Target, the regulatory protein RecX from Colwelliaceae: MNKDILHQAISYLARREHTQKELVQKLKNKGFEAEEIDEVIRFLVDNNYQSQFRAAQSIIRNRVSRGYGQFYIQNELKQKGISSDIERLAYQDEPVDWFALVEQTYLKKYGDVAIKDPKDKAKRIRFLQARGFSYDEIASVLSLS

Starting design, a 63-residue minibinder: GETFYEYAKRYLLKGEEEDEEEEKDEGEYTEESRAFLRPSPELMRELIALLYPLWVEEQAAQQ

The predicted pose of the binder on its target:
């Protein structure tokens, strides 16, 4: 097993949790060989130094704390190589109140400032859509019918 | 040589360059939100345990 790859991977994991895809990409960017990377990743996975489940939980917690909705997080998890099964298990373990979250996110951005005109309302809708909230969640804070 | 503390610090605390690029988003980043990305104390202890025999080997090779 290549010890230089192992040292670099430990350095990444000590900073934060990583998905397998993240580690592979970072190690390839350092110029390491794919087969040698895969051997180290297998060792890290087999000994639970890397976990897709923990990485998913970490991503979800971070994005929820920053005011992101379920669609945004789903896309990020998919791009980082996390399966929908793991995503589902993470939410079963730590459920998120998406309606409370969209309200908190809206209030943080806009406070009690009234909607000025239809263009302002559309801008606020687009903001919450960009944050990955569903139509039902957005409607709950903007009194959409 | 390098003490184990200095060796571990080099690998456990100094990987921030690539994380810095990946942690950029929209400018809304707080210490609380970043803390959710950190490994548990249990995982940190395991990573340190994994480093110790590697450091021992490196010290022996430097004699």
């Amino acid at each position: 097993m290549n010890k230089d790859i192992l040292h670099q991977a430990i350095s990444y994991l000590a900073r934060r949790e990583h998905t397998q895809k993240e580690l592979v990409q970072k190690l390839k960017n350092k110029g390491f060989e794919a087969e040698e990377i895969d051997e180290v990743i297998r060792f890290l996975v087999d000994n639970n130094y890397q976990s897709q489940f923990r990485a998913a939980q970490s991503i979800i917690r971070n994005r929820v704390s920053r005011g992101y909705g379920q669609f945004y997080i789903q896309n990020e998890l998919k791009q980082k190589g996390i399966s929908s099964d793991i995503e589902r298990l993470a939410y079963q373990d730590e459920p998120v109140d998406w309606f409370a979250l969209v309200e908190q996110t809206y209030l943080k951005k806009y406070g009690d400032v009234a909607i000025k005109d239809p263009k302002d309302k559309a801008k606020r809708i687009r903001f919450l859509q960009a944050r990955g909230f569903s139509y039902d969640e957005i409607a709950s804070v903007l009194s959409l019918s | 040589g390098e003490t184990f503390y200095e060796y571990a610090k080099r690998y456990l605390l100094k990987g921030e360059e690539e994380d810095e690029e990946e942690e950029k988003d929209e400018g809304e980043y707080t210490e609380e939100s970043r803390a959710f990305l950190r490994p548990s104390p249990e995982l940190m202890r395991e990573l340190i345990a994994l480093l110790y025999p590697l450091w021992v080997e490196e010290q022996a090779a430097q004699q």

The site has a nonpolar part and a basic part. Binder helix 3 lays a row of leucines across target L6, I10, L13, A14, F43 and Y49. Helix 1 runs past target H7, S11 and Y12 and presents acidic side chains to target R15, R16, K26, K30, R63 and R66, while helix 2 sits against the target helix bearing S58, R61 and N62. Nothing here is measured: all structures and effects on binding are model predictions. Each mutant is built on and compared with the current lead, initially the starting design.

The first mutant carries E28→D, which shortens a binder loop glutamate that forms a salt bridge with target R131. There is reason to expect that this makes binding neither stronger nor weaker, and the change is not kept. The aspartate still pairs with R131, so either acid probably serves here, although some helix 1 contacts with target Y12, R15 and R16 drop out.

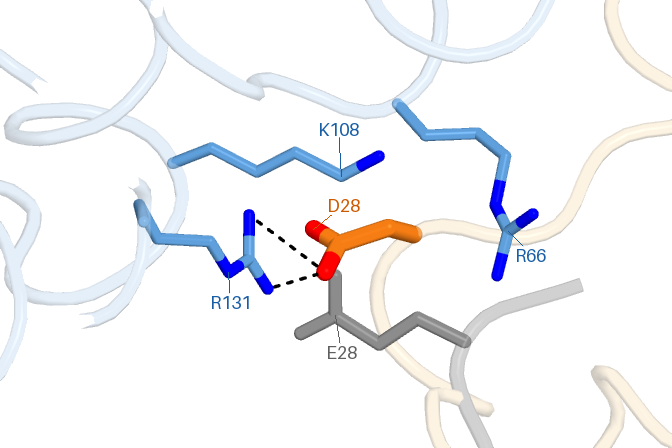
E28→D near target R66, K108 and R131, with the old side chain in gray, the new one in orange and target residues in blue. Dashes in these pictures mark polar contacts in a single prediction; the text goes by what most predictions agree on, which may be fewer bonds.

L50→Q places an amide in helix 3, where the leucine rests against target I10, F43 and Y49. The model output is impaired binding, so the leucine stays. The mutant has no reliably placed complex from which to read new contacts. A likely cause is that glutamine must shed water to enter a largely nonpolar patch that offers little hydrogen bonding in return.

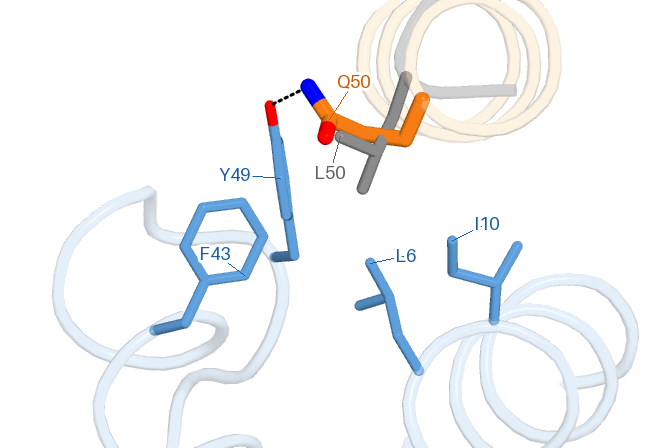
L50→Q with target L6, I10, F43 and Y49.

E16→A removes a helix 1 carboxylate from a side chain that lies against target R15. The change is predicted to weaken binding and is set aside. The model cannot settle on a bound arrangement. The glutamate makes no salt bridge in the starting design, but its charge may still help attract this basic stretch of the target.

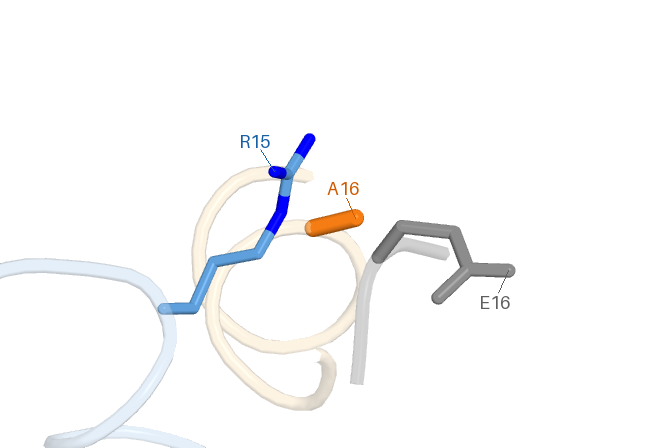
E16→A beside target R15, with the mutant laid onto the earlier design's pose.

E18→I + S33→L makes two polar positions hydrophobic. In helix 1, E18 packs against and hydrogen bonds to target Y12 and pairs with target K30. In helix 2, S33 has a backbone hydrogen bond with target N62 and touches target R66. Once both changes are in the sequence, predicted affinity is lower, and neither is kept. The binding geometry is uncertain. Isoleucine cannot reproduce the polar interactions of the glutamate, and leucine may suit its polar surroundings poorly, but either change could be responsible.

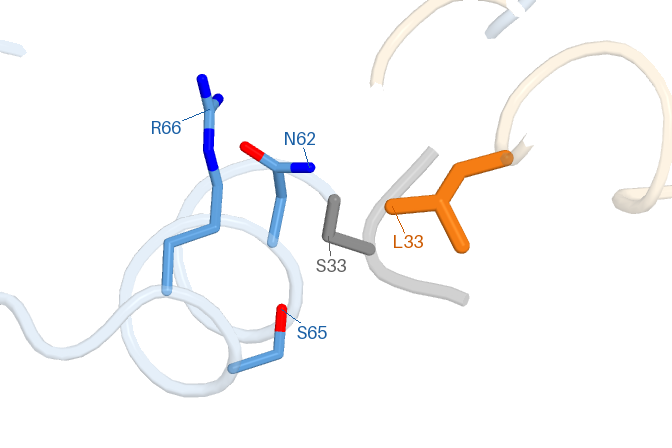
S33→L with target N62, S65 and R66, with the mutant laid onto the earlier design's pose.

Y11→I replaces a helix 1 tyrosine that leans on target H7 and shares a backbone hydrogen bond with target S11. Due to this change, the modelled interaction is reinforced, and the mutant becomes the current lead. Isoleucine keeps the H7 contact without the hydrogen bond. Elsewhere, a close approach between the like charges of binder E22 and target E22 disappears, as do the contact of binder L12 with target A14 and the salt bridge of binder D19 with target R16. The smaller side chain may let helix 1 settle with less repulsion, though the contacts alone do not clearly explain the gain.

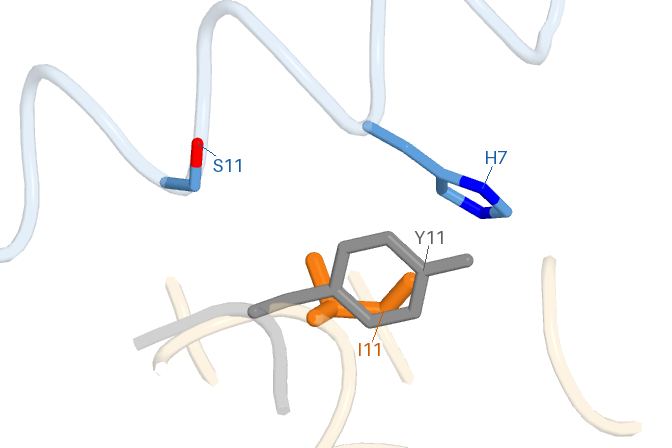
Y11→I with target H7 and S11.

S33→D + F36→L alters helix 2. Binder S33 meets target N62 and R66, while F36 lies against target R61 and S65 and has a backbone hydrogen bond with target S58. Our model suggests that the pair enhances recognition of the target, and both changes join Y11→I in the current lead. D33 forms a salt bridge with R66, L36 retains only the R61 contact, and binder E26 gains a backbone hydrogen bond with R66. An added acid beside an arginine is a plausible source of the gain, but the two changes are not tested separately.

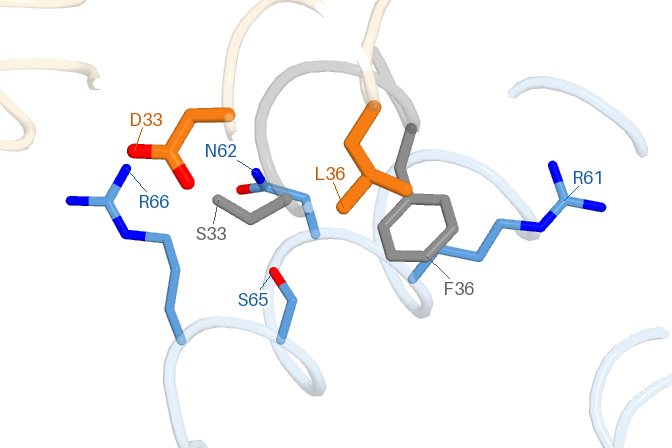
S33→D + F36→L with target R61, N62, S65 and R66.

E26→F + E57→D changes two acids. In helix 1, E26 has a salt bridge with target R63 and the backbone hydrogen bond with target R66; in helix 3, E57 pairs with target K3. There is reason to expect binding of about the same strength, so the current lead stands. F26 keeps the backbone bond and trades the salt bridge for packing against target R16, N62 and R63, whereas D57 makes no lasting contact. Hydrogen bonds to target N62 and R66 appear nearby, but binder R34 approaches the like charge of target R15. Gains and losses may cancel, or both changes may matter little.

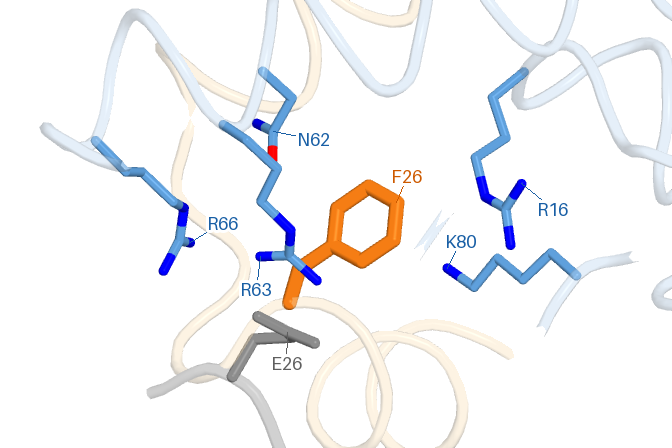
E26→F with target R16, N62, R63, R66 and K80.

P39→A affects the loop between helices 2 and 3, where the proline touches target A14. The model output for this change is impaired binding, and the proline is retained. Alanine still touches A14, and binder D33 gains packing against target R66, but binder E26 loses its backbone bond with R66 and binder L54 leaves target K3. Because proline restricts the backbone, it may hold the flanking helices in position in a way alanine cannot.

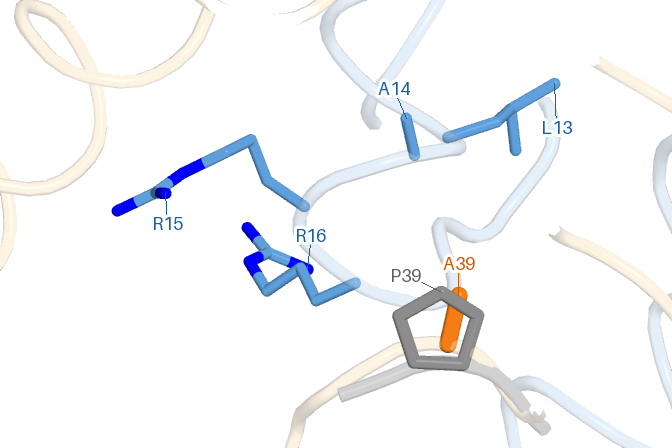
P39→A with target L13, A14, R15 and R16.

G15→A adds a methyl group within helix 1, where the glycine only grazes target S11 and R15. It is predicted to improve binding and is carried into the current lead. A15 packs against target S11 and Y12 and makes a backbone hydrogen bond with S11. Binder I11 and K14 also gain backbone bonds with S11, and K14 comes to rest on target H7. Alanine favors a helix more than glycine does, so it probably steadies this segment while filling a small gap at the interface.

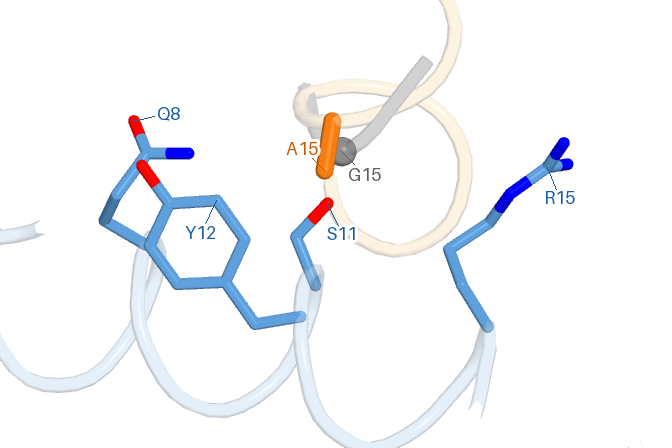
G15→A with target Q8, S11, Y12 and R15.

K14→E + E28→N reverses one charge and removes another. Binder K14 lies along target H7 and Q8 and has the backbone bond with target S11, while loop residue E28 now only brushes target R66. With both changes in the sequence, affinity is expected to be far lower, and the mutant is dropped. E14 has no stable contact, binder I11 and A15 lose their bonds with S11, and A15 leaves target Y12. N28 gains a backbone bond with R66, and some new packing appears on target S11 and R15. The losses cluster around position 14, which points to the charge reversal without isolating it.

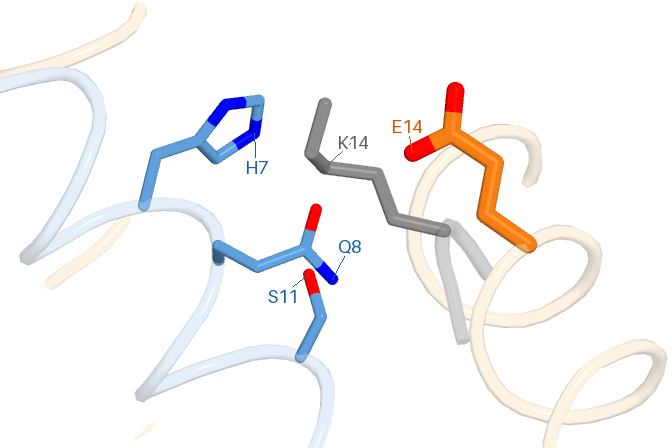
K14→E with target H7, Q8 and S11.

E16→A is next made in the current lead, where the glutamate has only marginal contact with target R15. Due to the change, the computed interaction is undermined, and E16 stays. Alanine is similarly marginal, while target R66 loses its salt bridge with binder E26 and its packing with binder D33. The local contacts explain little, but a penalty in two backgrounds fits a longer-range attraction between this acid and the basic site.

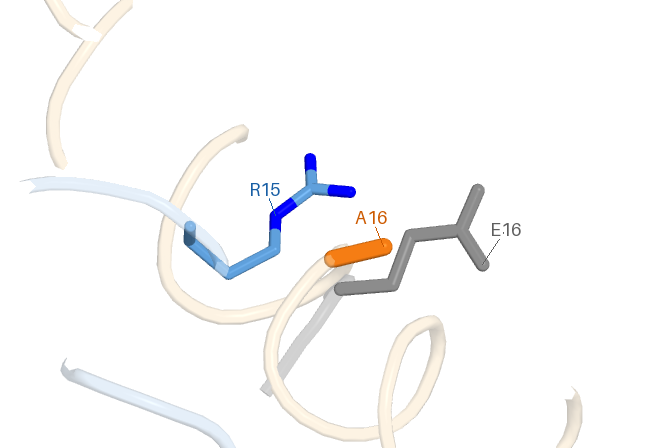
E16→A beside target R15.

P39→D puts an acid in the binder loop, where the proline now touches target A14 and R15. Our model suggests that this greatly hinders recognition of the target, and it is not adopted. No dependable bound structure emerges. As with alanine, the backbone constraint is gone, and the further cost may come from placing a carboxylate against nonpolar A14. Nearby arginines are apparently not enough to make a position suit an acid.

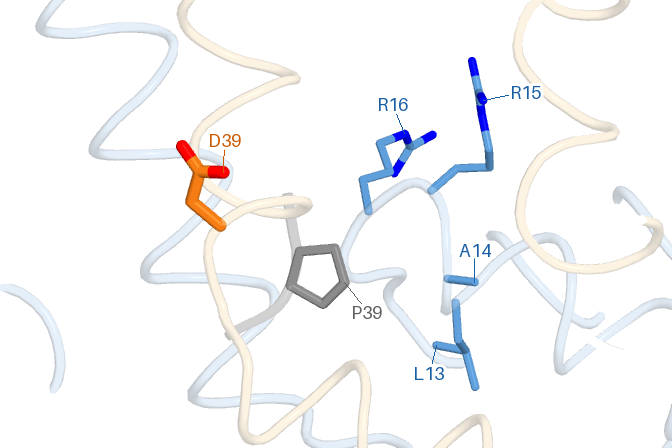
P39→D with target L13, A14, R15 and R16, with the mutant laid onto the earlier design's pose.

K14→E + E23→A combines two helix 1 changes. K14 contacts target H7, Q8 and S11, whereas E23 has no consistent partner. There is reason to expect much weaker binding, and the current lead is unchanged. Neither new residue engages the target. Binder A15 again loses its bond with target S11 and its packing against target Y12, and the salt bridge to target R66 passes from binder E26 to D33. With a large loss in both mutants that contain it, K14→E is the likely cause, although it is never tested alone. The long lysine chain may cover H7 and Q8 in a way glutamate does not.

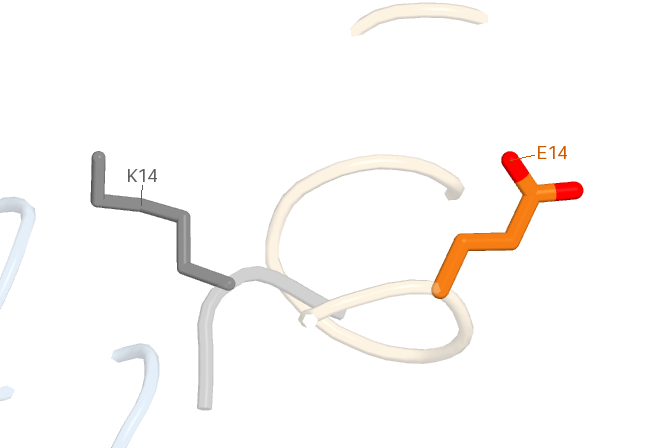
K14→E with the old binder laid onto the new pose and no target residue close enough to be drawn.

L50→F enlarges the helix 3 residue seated on target I10, F43 and Y49. The model output is impaired binding, so L50 is kept. Phenylalanine preserves these contacts and also reaches target L6, but binder E46 parts from Y49, and binder E26 and D33 lose interactions with target R66. The ring may be bulky enough to shift the binder. Taken with the glutamine result, this suggests that the position needs both nonpolar character and about the size of leucine.

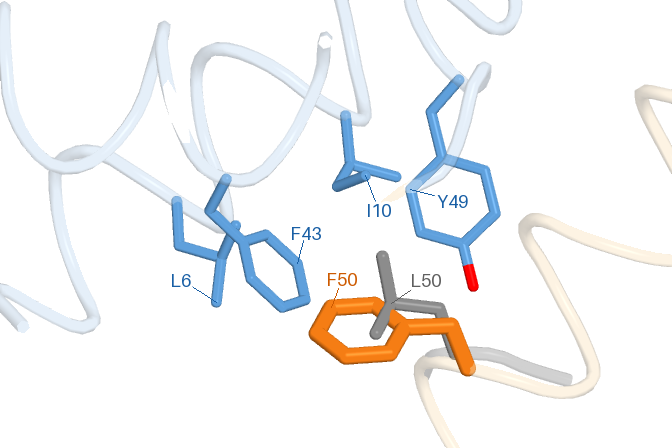
L50→F with target L6, I10, F43 and Y49.

L13→T puts a small polar residue in binder helix 1, in place of a leucine that scarcely reaches target S11. It has no clear effect on predicted binding and is not carried forward. Threonine makes no persistent contact, and the packing of neighboring K14 shifts from target H7 to S11. This position probably lies too far toward the edge of the interface to matter much.

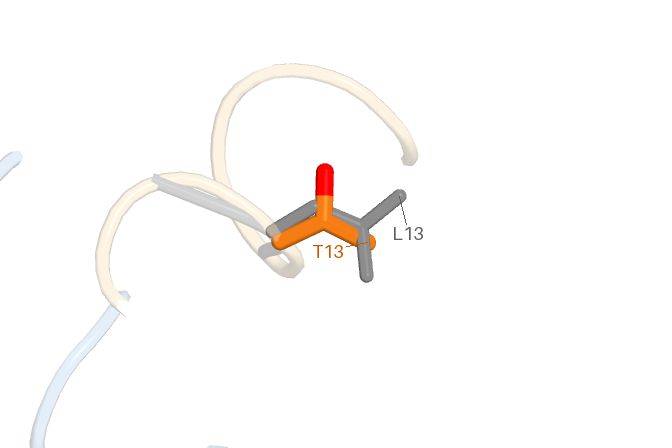
L13→T, with no target residue close enough to be drawn.

E16→A + P39→A replaces both the glutamate at the fringe of target R15 and the proline resting on target A14 and R15. Once both are in the sequence, modelled affinity is lower, and the pair is rejected. Binder A16 has no steady contact, A39 touches only A14, and binder L54 loses target K3. Each change is unfavorable alone, so lost charge attraction and a looser loop may both contribute.

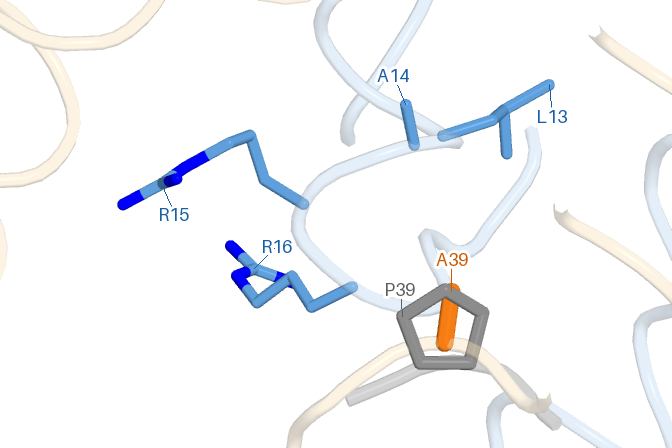
P39→A with target L13, A14, R15 and R16.

D33→H exchanges the helix 2 aspartate, which lies against target R66, for a larger and mostly neutral ring. Due to this change, the predicted interaction is undermined, and the aspartate remains. Histidine touches target S65 and R66 and forms a backbone hydrogen bond with target N62. Binder L37 gains contacts with target E17 and S58, while binder E26 loses its backbone bond with R66. The added contacts do not translate into a gain, which suggests that negative charge near R66 is worth more here than extra packing.

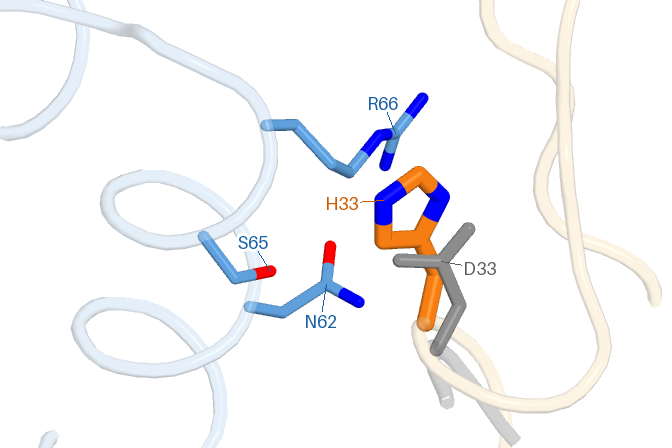
D33→H with target N62, S65 and R66.

The best design overall carries Y11→I + G15→A + S33→D + F36→L. It is predicted to bind far better than the starting design, and its interface is modelled with confidence.

Final design: GETFYEYAKRILLKAEEEDEEEEKDEGEYTEEDRALLRPSPELMRELIALLYPLWVEEQAAQQ

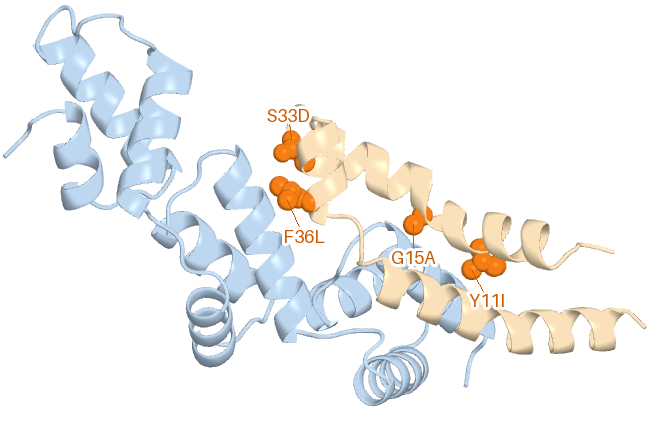
The whole final complex, with the target in pale blue, the binder in pale orange and the side chains that differ from the start as orange spheres.

The predictions favor a binder that covers the nonpolar patch of RecX with aliphatic side chains and meets the adjoining basic surface with acids. Binder L43, M44, L47, L50, L51 and L54 form the hydrophobic face over target L6, I10, L13, A14, F43 and Y49. Only position 50 is probed, and leucine there outperforms both glutamine and phenylalanine. Along target H7, Q8, S11 and Y12, the preferred binder residues are isoleucine at 11, lysine at 14 and alanine at 15.

On the basic side, binder E18, D19, E22 and E26 form modelled salt bridges with target K30, R15, R16, K26, R63 and R66, and E16 appears useful despite little direct contact. Aspartate at 33 is favored together with leucine at 36, as is proline in the loop at 39. Binder positions 13 and 28 tolerate the single changes tried, and 26 and 57 tolerate a joint one. The predictions argue against replacing P39, especially with an acid, against removing the charge at 16 or 33, and against making 18 and 33 hydrophobic together. They also disfavor both mutants with glutamate at 14, so even on this basic site, acids are expected to help only at suitable positions.